Shaping an antibody Fv against a bacterial STAS domain

The target, a STAS domain-containing protein: MSFKLENHENAKVVTVTESIFFDAVQDFDSAVQQAEEAGAKTVIIDLAGVEMICSSAITTIVKHHMSLQKSGNKLVIAGCNESVMKIMQLLGLNKLMTFADDLPAALKL

The starting Fv: VH: QVQLQQSGPELVRPGVSVKISCKGSGYITKYDLMHWVKQSHAESLEWIGVINLRSGVTNYNQKFKDKATMTVDISSSTAYLELARLTSEDSAIYYCARGNWLDLGRVYWGQGTLVTVSS VL: DIVMTQTPKFLLVSAGDKVTITCKASQSVGNYLTWYQQKPGQSPKLLIYYASNRATGVPDRFTGSGYGTDFTFTISTVQAEDLAVYFCQQSAFFPYTFGGGTKVEIK

Structure prediction before any mutation:
Amino acid sequence: MSFKLENHENAKVVTVTESIFFDAVQDFDSAVQQAEEAGAKTVIIDLAGVEMICSSAITTIVKHHMSLQKSGNKLVIAGCNESVMKIMQLLGLNKLMTFADDLPAALKL
Amino acid sequence: QVQLQQSGPELVRPGVSVKISCKGSGYITKYDLMHWVKQSHAESLEWIGVINLRSGVTNYNQKFKDKATMTVDISSSTAYLELARLTSEDSAIYYCARGNWLDLGRVYWGQGTLVTVSS
Amino acid sequence: DIVMTQTPKFLLVSAGDKVTITCKASQSVGNYLTWYQQKPGQSPKLLIYYASNRATGVPDRFTGSGYGTDFTFTISTVQAEDLAVYFCQQSAFFPYTFGGGTKVEIK
């Protein structure tokens, strides 16, 4: 399983342990959905273990951001490497969502 | 309907640069990107890169990183492709294509700009 | 870079024939596969996106299917106006890449 769910006081963390390709996107979506349904005010997706990200994984992240925003809750993306961050910037996601350098930084938000 | 109007054909000598324009109509959303594509012959399409029409942030095919420069003038809704140090290998039709990265069904192409590099 | 291998390179058919074109990706692109039509002297026109979705105004004789690495594009009953070069294109990973094209001619 490429995903770990962890509880923190006011956050639910989805840790991604390897790059997200198409065969894992459905499991990724389910893991983030579980974190969202747990009712935490902040959902953190930790991408520190991710070297590459496919288009459908990015679309899934945006879907959950929009859903959390409608509920008054927050999505934070932690630990993007340089390559992943350049894609996020191209797509304007650095202005749409909250990014943190690593998980400890994300937990302080 | 989005319409993209490209600048006219270019006939140039080797070693010079050219700058192709692509003027768009319609509202530009935060999801809209402008792609540039090279067509060397009828069955050869190559993706040059993409630029965000609101931010100017780019992503280049490494093959073209030292050849092509993409820019955008948001106030005039015009994207540009500059091709440097032209050789005969650069002779092609160059297209702009506007896409929406959340809705792949929204794609619009310019009419193409023929670039001919003659000795 | 993801290599898109498109076959056949050329088809000469009669009006009313079924046309089948295949596109194979060197690694999975999921359903991020687009089919374009380019008529002589024209820009590419979007026919199919997300592997199987017809673009607005595209007749239902044009269909696409597939997921992952193997994709099929079909014209069920080809018409004279379908004379064109057809391209597949992946948009799953940068750089985006195109197939080598299939020229369809009607006798």

The site is a largely hydrophobic, mostly helical face. Heavy-chain Trp101 lies against target Ile58, Val62, Leu91 and Leu93, and heavy-chain Asn52 hydrogen-bonds to the backbone of target Leu90. The light chain covers target Phe22, Met52, Cys54 and Ser55, with its Tyr32 hydrogen-bonding to target Thr59.

Numbering is sequential along each chain. All structures and binding outcomes here are computed, not measured. Each round alters the reference, the best design so far.

1. Is changing light-chain Val29 to Ile, Phe93 to Met and Phe94 to Tyr bad news for binding? No, the prediction improves, and this becomes the reference. Ile29 grazes target Phe22, as valine did. Met93 keeps target Met52 and Cys54 but leaves Phe21 and Phe22, while Tyr94 keeps target Leu90 but leaves Ile87. Thinner packing does not explain the gain.

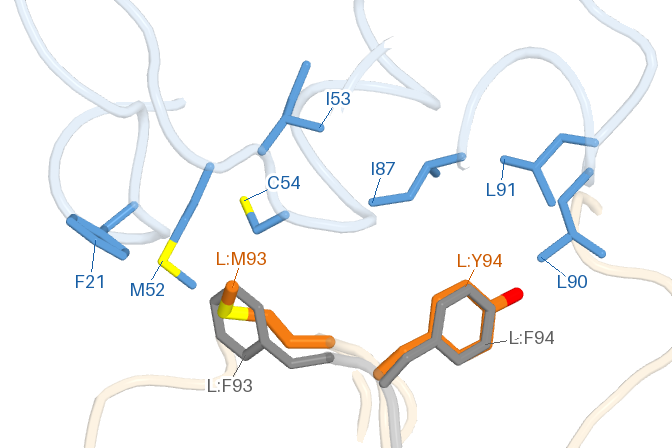
Light-chain Phe93 to Met and Phe94 to Tyr near target Met52, Cys54 and Leu90, with old side chains gray, new ones orange and target residues blue. In every panel, a dashed line is a polar contact in that particular model; the text follows the consensus of the predictions, so the two can differ.

2. Do heavy-chain Tyr31 to Phe and Leu53 to Pro, with light-chain Met93 to Phe, help or harm? They harm predicted binding greatly. The Fv docks differently: Phe31 moves from near target Met66 to Phe21 and Met52, and Phe93 trades target Met52 and Cys54 for Ile58 and Leu91. With the whole pose changed, no single substitution can be blamed.

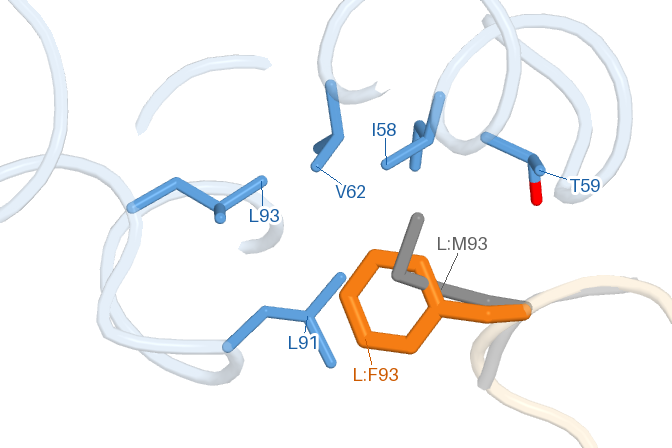
Light-chain Met93 to Phe by target Ile58 and Leu91, with the old binder laid onto the new pose.

3. Does the Fv gain or lose affinity with heavy-chain Asn52 to Leu and Leu102 to Tyr, plus light-chain Met93 to Tyr? It loses heavily in the model, which finds no reliable placement. Leucine lacks the amide with which Asn52 can bond to the backbone of target Leu90, a plausible cost. Tyr102 also adds bulk where leucine only brushed target Thr59 and Met66.

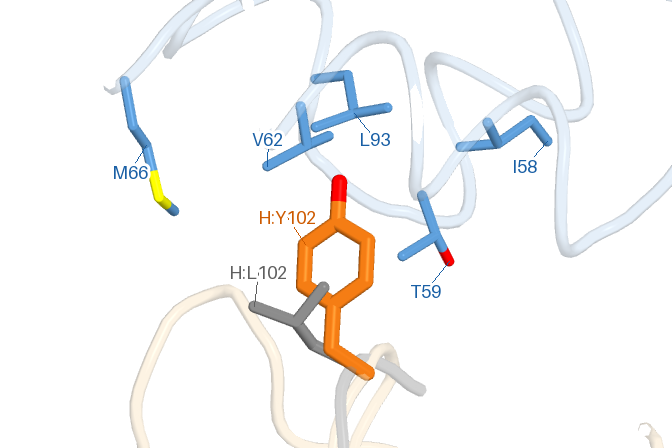
Heavy-chain Leu102 to Tyr near target Thr59 and Met66, laid onto the earlier pose.

4. Would heavy-chain Lys30 to Ser, with light-chain Ile29 to Val and Met93 to Phe, be a setback? No, predicted binding is about level, and the reference stays. Ser30 gives up lysine's packing on target Leu96, Val29 still skims target Phe22, and Phe93 regains target Phe21 and Phe22. Undoing these light-chain substitutions costs little, hinting that Tyr94 mattered in round 1, though Ser30 clouds the comparison.

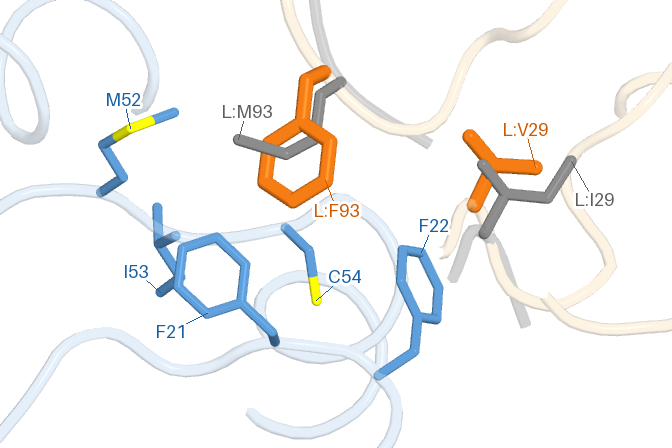
Light-chain Met93 to Phe and Ile29 to Val beside target Phe21, Phe22 and Met52.

5. Is binding helped or harmed by heavy-chain Leu33 to Ile and Val50 to Ile, with light-chain Tyr32 to Leu? It is predicted to be badly harmed, with no convincing complex. The heavy-chain substitutions are conservative ones beside target Leu90. Leu32 seems the likelier cause, since it removes both the ring lying on target Phe22, Ser55 and Ser56 and the hydroxyl bonding to Thr59.

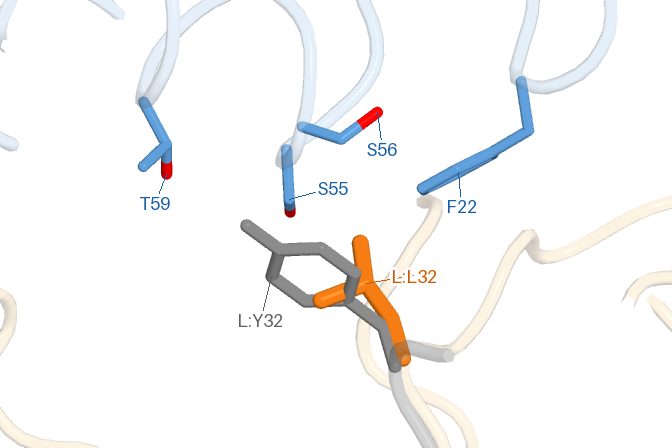
Light-chain Tyr32 to Leu near target Phe22, Ser55 and Thr59, laid onto the earlier pose.

6. Does affinity rise or fall with heavy-chain Thr58 to Pro and Leu102 to Pro, plus light-chain Ser91 to Pro? Computed affinity falls steeply, and the docking becomes uncertain. Thr58 and Leu102 made only marginal contact, but the backbone of Ser91 bonded to target Ser55. Proline restricts the backbone and lacks an amide hydrogen, so it may distort any of these loops.

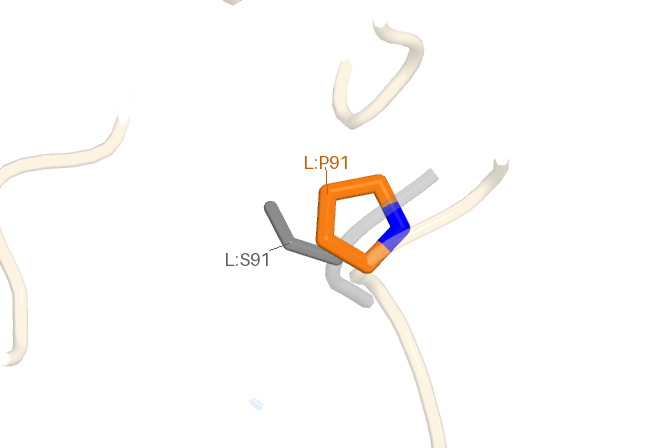
Light-chain Ser91 to Pro, with no target residue close enough to be drawn.

7. Are heavy-chain Tyr31 to Phe, Arg54 to Gln and Gly99 to Met bad news? No, they are good news for modelled binding and are carried forward. Tyr31 only skimmed target Met66 and Leu96, whereas Phe31 settles against Met66, a nonpolar partner suited to a plain ring. Positions 54 and 99 make no lasting contact before or after, though they may act through loop shape.

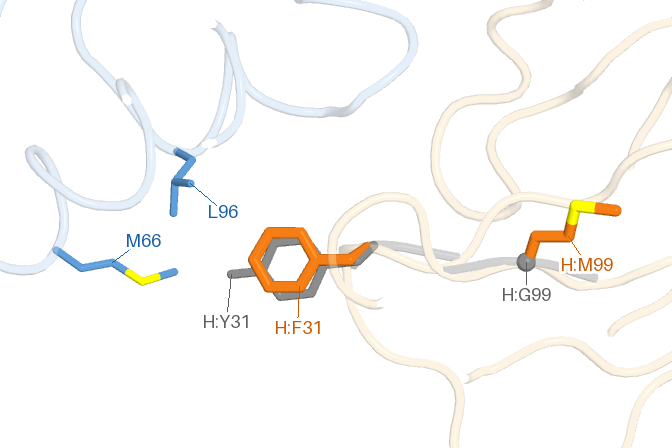
Heavy-chain Tyr31 to Phe and Gly99 to Met, with target Met66 and Leu96.

8. Do heavy-chain Phe31 to Gly and Asn100 to His, with light-chain Met93 to Phe, help or harm? They harm predicted binding, so the reference holds. Glycine has no side chain to cover target Met66, and position 100 stays out of contact. Phe93 spreads onto target Phe21, Phe22 and Cys54, but apparently cannot make up for the missing heavy-chain ring.

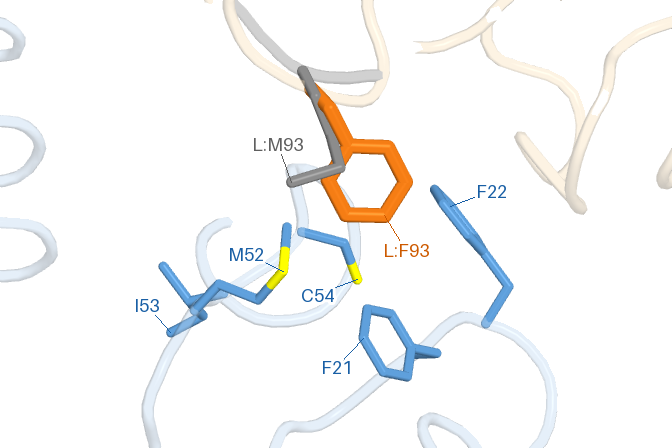
Light-chain Met93 to Phe beside target Phe21, Phe22, Met52 and Cys54.

9. Is affinity gained or lost with heavy-chain Trp101 to Phe, plus light-chain Gly30 to Met and Tyr94 to Arg? Much is lost in the prediction, and no dependable pose remains. Trp101 packed against target Ile58, Leu91 and Leu93 and bonded to the Leu91 backbone. Phenylalanine is smaller and lacks that ring NH. Arg94 may also be at fault, bringing charge to target Leu90.

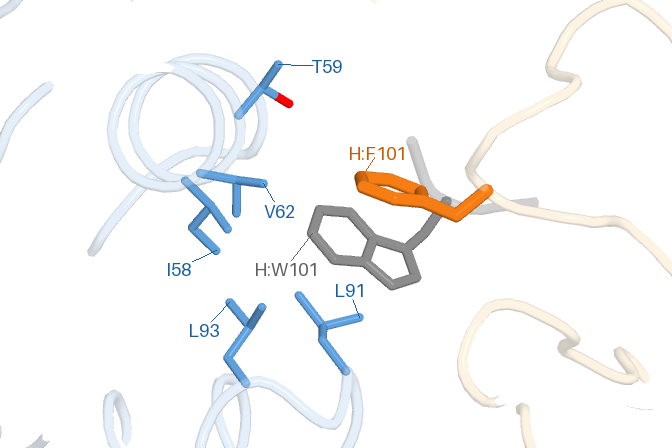
Heavy-chain Trp101 to Phe among target Ile58, Leu91 and Leu93, laid onto the earlier pose.

10. Do heavy-chain Asn52 to Tyr and Leu102 to Phe, with light-chain Ser28 to Arg, spell trouble? Yes, predicted binding drops sharply, without a credible docking. Tyrosine is probably too long to reproduce asparagine's bond to the target Leu90 backbone, and Phe102 may crowd target Thr59. As in round 3, these heavy-chain positions change together, so their effects cannot be separated.

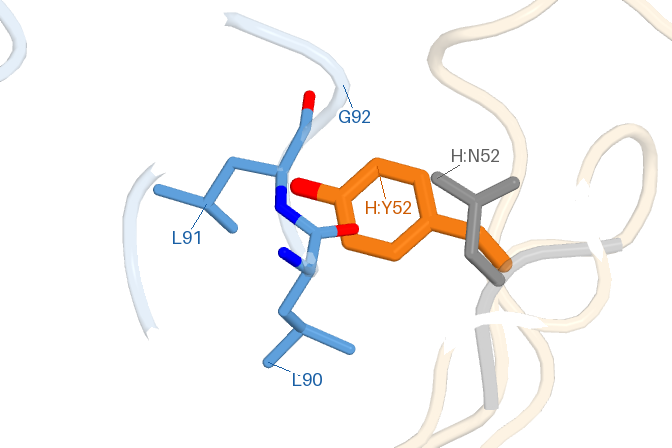
Heavy-chain Asn52 to Tyr near target Leu90, Leu91 and Gly92, laid onto the earlier pose.

11. Are light-chain Ile29 to Val, Ser91 to Thr and Tyr94 to Phe helpful or harmful? They are very harmful, by the model's estimate. Phe94 regains target Ile87, but Thr91 loses the backbone bond to target Ser55, and light-chain Tyr32 lets go of target Ser55 and Thr59. Since Val29 and Phe94 coexisted with those contacts at the start, threonine's extra methyl is the main suspect.

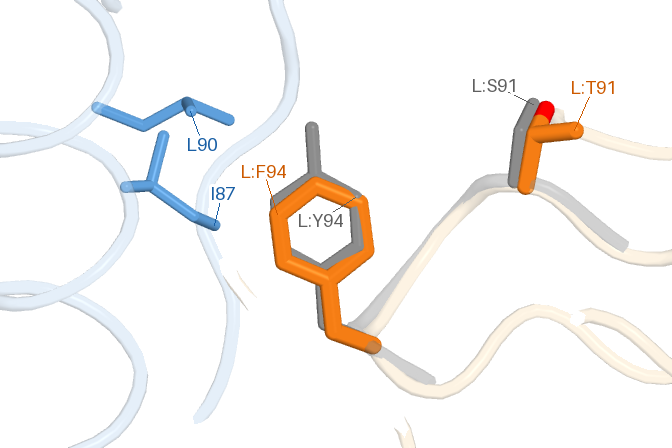
Light-chain Tyr94 to Phe and Ser91 to Thr, with target Ile87 and Leu90 and the old binder laid onto the new pose.

12. Does the variant with heavy-chain Thr29 to Ser, Leu53 to Pro and Asn59 to Met gain or lose affinity? It gains predicted affinity and becomes the reference. Asn59 scarcely reached target Leu90, whereas the longer, nonpolar Met59 lies across Lys86, Ile87 and Leu90. Heavy-chain Leu33 now packs there against Leu90 too. Positions 29 and 53 remain out of contact, making Met59 the likeliest contributor. Phe31 and Pro53, both in round 2, evidently can coexist.

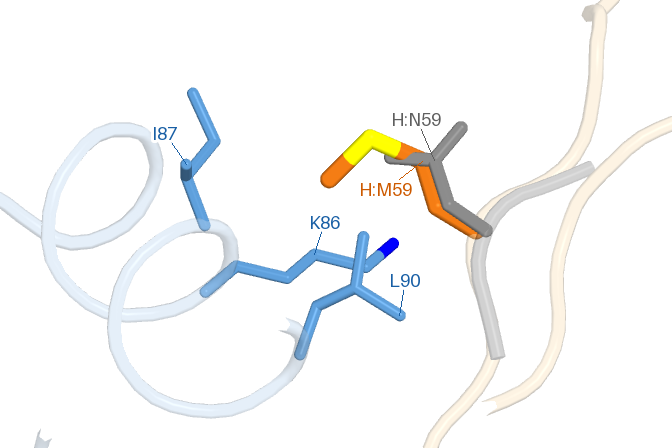
Heavy-chain Asn59 to Met against target Lys86, Ile87 and Leu90.

13. Is heavy-chain Leu102 to Asp, with light-chain Gly30 to Glu and Tyr32 to Leu, bad news? Yes, very bad for computed binding. Asp102 bonds to target Thr59 and Glu30 to target Ser56, but Leu32 keeps only a faint touch on target Ser55. The backbones of light-chain Ser91 and Ala92 lose their bonds to that serine. New polar contacts seem a poor exchange for the arrangement around Tyr32.

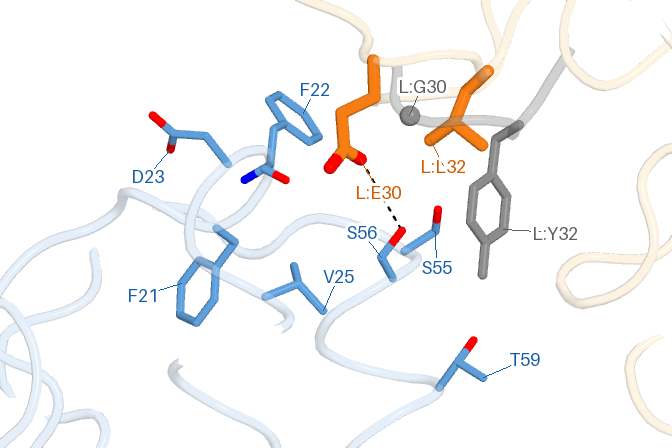
Light-chain Tyr32 to Leu and Gly30 to Glu near target Phe22, Ser55, Ser56 and Thr59.

14. Do heavy-chain Met59 to Asn and Asp103 to Asn, with light-chain Ala92 to Asp, help or harm? They harm the predicted interaction. Asn59 gives up the packing on target Lys86, Ile87 and Leu90, while position 103 stays clear. Asp92 adds a bond to target Ser55 but leaves Phe22. Lost nonpolar contact probably outweighs the added bond.

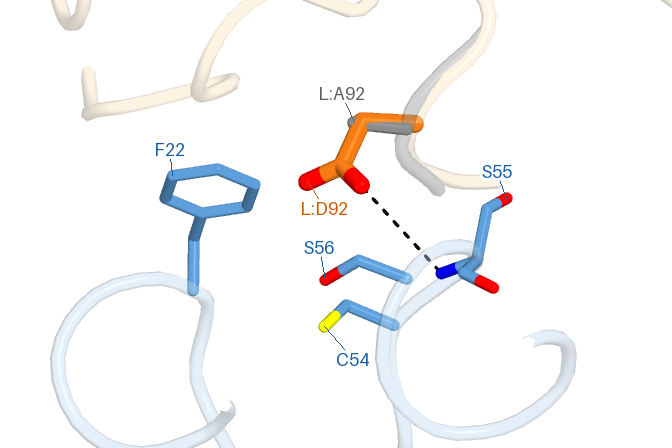
Light-chain Ala92 to Asp beside target Phe22 and Ser55.

15. Is affinity gained or lost with heavy-chain Met59 to Trp, plus light-chain Ser28 to Phe and Ala92 to Tyr? Neither: the prediction barely moves, and the reference stands. Trp59 retains only target Lys86. Phe28 and Tyr92 both meet target Phe22, which light-chain Tyr32 leaves, and the backbone bonds from position 92 to target Ser55 survive. Gains and losses may cancel.

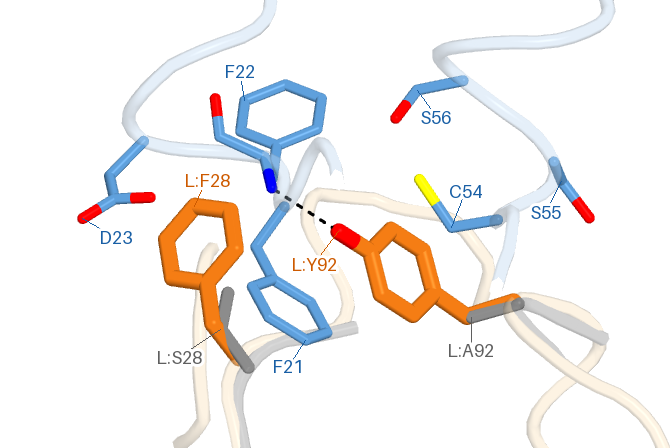
Light-chain Ala92 to Tyr and Ser28 to Phe around target Phe22 and Cys54.

16. Would heavy-chain Lys30 to Ala, with light-chain Gly30 to Ile and Tyr32 to Arg, be a setback? Yes, modelled binding weakens. Ala30 is as peripheral as the lysine was, and Ile30 gains packing on target Phe22. Arg32 keeps target Ser56 and the bond to Thr59 but loses Phe22 and Ser55. That surviving bond may be why the loss is milder than in either Leu32 variant.

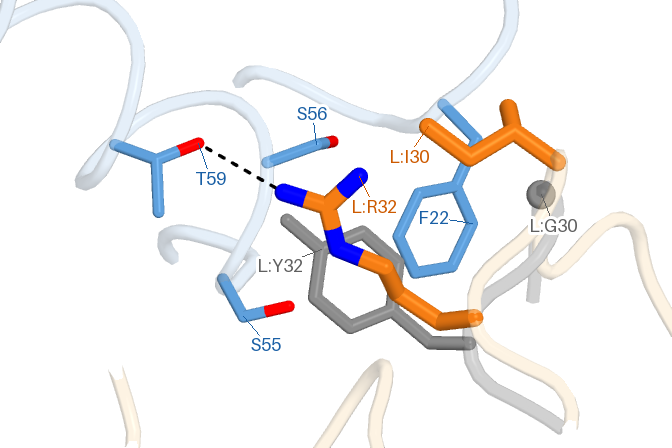
Light-chain Tyr32 to Arg and Gly30 to Ile near target Phe22, Ser56 and Thr59.

17. Do heavy-chain Gln54 to Arg and Asp103 to Asn, with light-chain Met93 to Phe, help or harm? Neither, really: predicted binding is much the same, and the reference is kept. Neither heavy-chain position engages the target, and Phe93 again adds target Phe21 and Phe22 without evident benefit. This suggests that Gln54 contributed little in round 7, and Asn103 little in round 14.

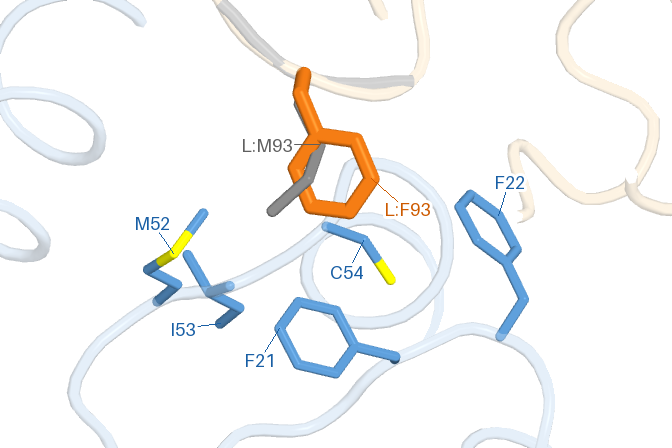
Light-chain Met93 to Phe by target Phe21, Phe22, Met52 and Cys54.

The best design is that of round 12, which also carries the substitutions from rounds 1 and 7. It is predicted to bind far better than the start, with moderate confidence in its interface.

Its sequence: VH: QVQLQQSGPELVRPGVSVKISCKGSGYISKFDLMHWVKQSHAESLEWIGVINPQSGVTMYNQKFKDKATMTVDISSSTAYLELARLTSEDSAIYYCARMNWLDLGRVYWGQGTLVTVSS VL: DIVMTQTPKFLLVSAGDKVTITCKASQSIGNYLTWYQQKPGQSPKLLIYYASNRATGVPDRFTGSGYGTDFTFTISTVQAEDLAVYFCQQSAMYPYTFGGGTKVEIK

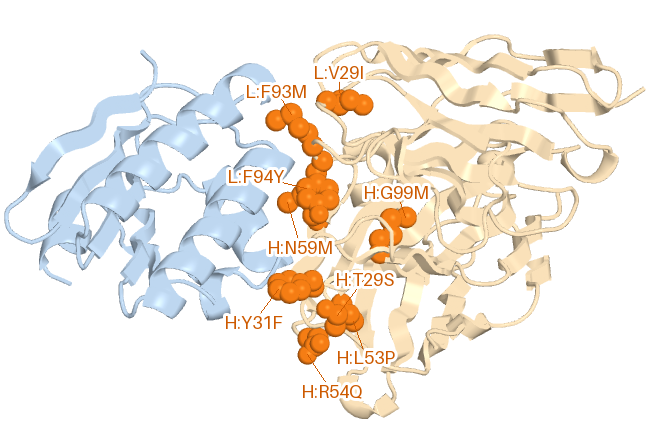
The final complex, with the target pale blue, the binder pale orange and side chains that differ from the start as orange spheres.

What does this target want? Bearing in mind that substitutions always came in groups, the predictions favor nonpolar cover held in place by hydrogen bonds. On the heavy chain, that means Trp101 against target Ile58, Val62, Leu91 and Leu93, a compact Asn52 bonding to the Leu90 backbone, Phe31 on Met66, and a long hydrophobic Met59 across Lys86, Ile87 and Leu90. Heavy-chain Leu33, Val50 and Val57 complete the ring around target Leu90.

On the light chain, they favor Tyr32, with its ring on target Phe22 and its hydroxyl at Thr59, and a small Ser91 that lets the backbone at 91 and 92 hold target Ser55. Light-chain position 93 accepts methionine or phenylalanine over target Met52 and Cys54, and Tyr94 suits target Leu90.

The predictions argue against replacing heavy-chain Trp101 or Asn52 or light-chain Tyr32, putting proline or threonine at light-chain 91, and trading nonpolar packing for extra polar contacts. Every variant that altered heavy-chain Leu102 also fared poorly, though always alongside another suspect substitution.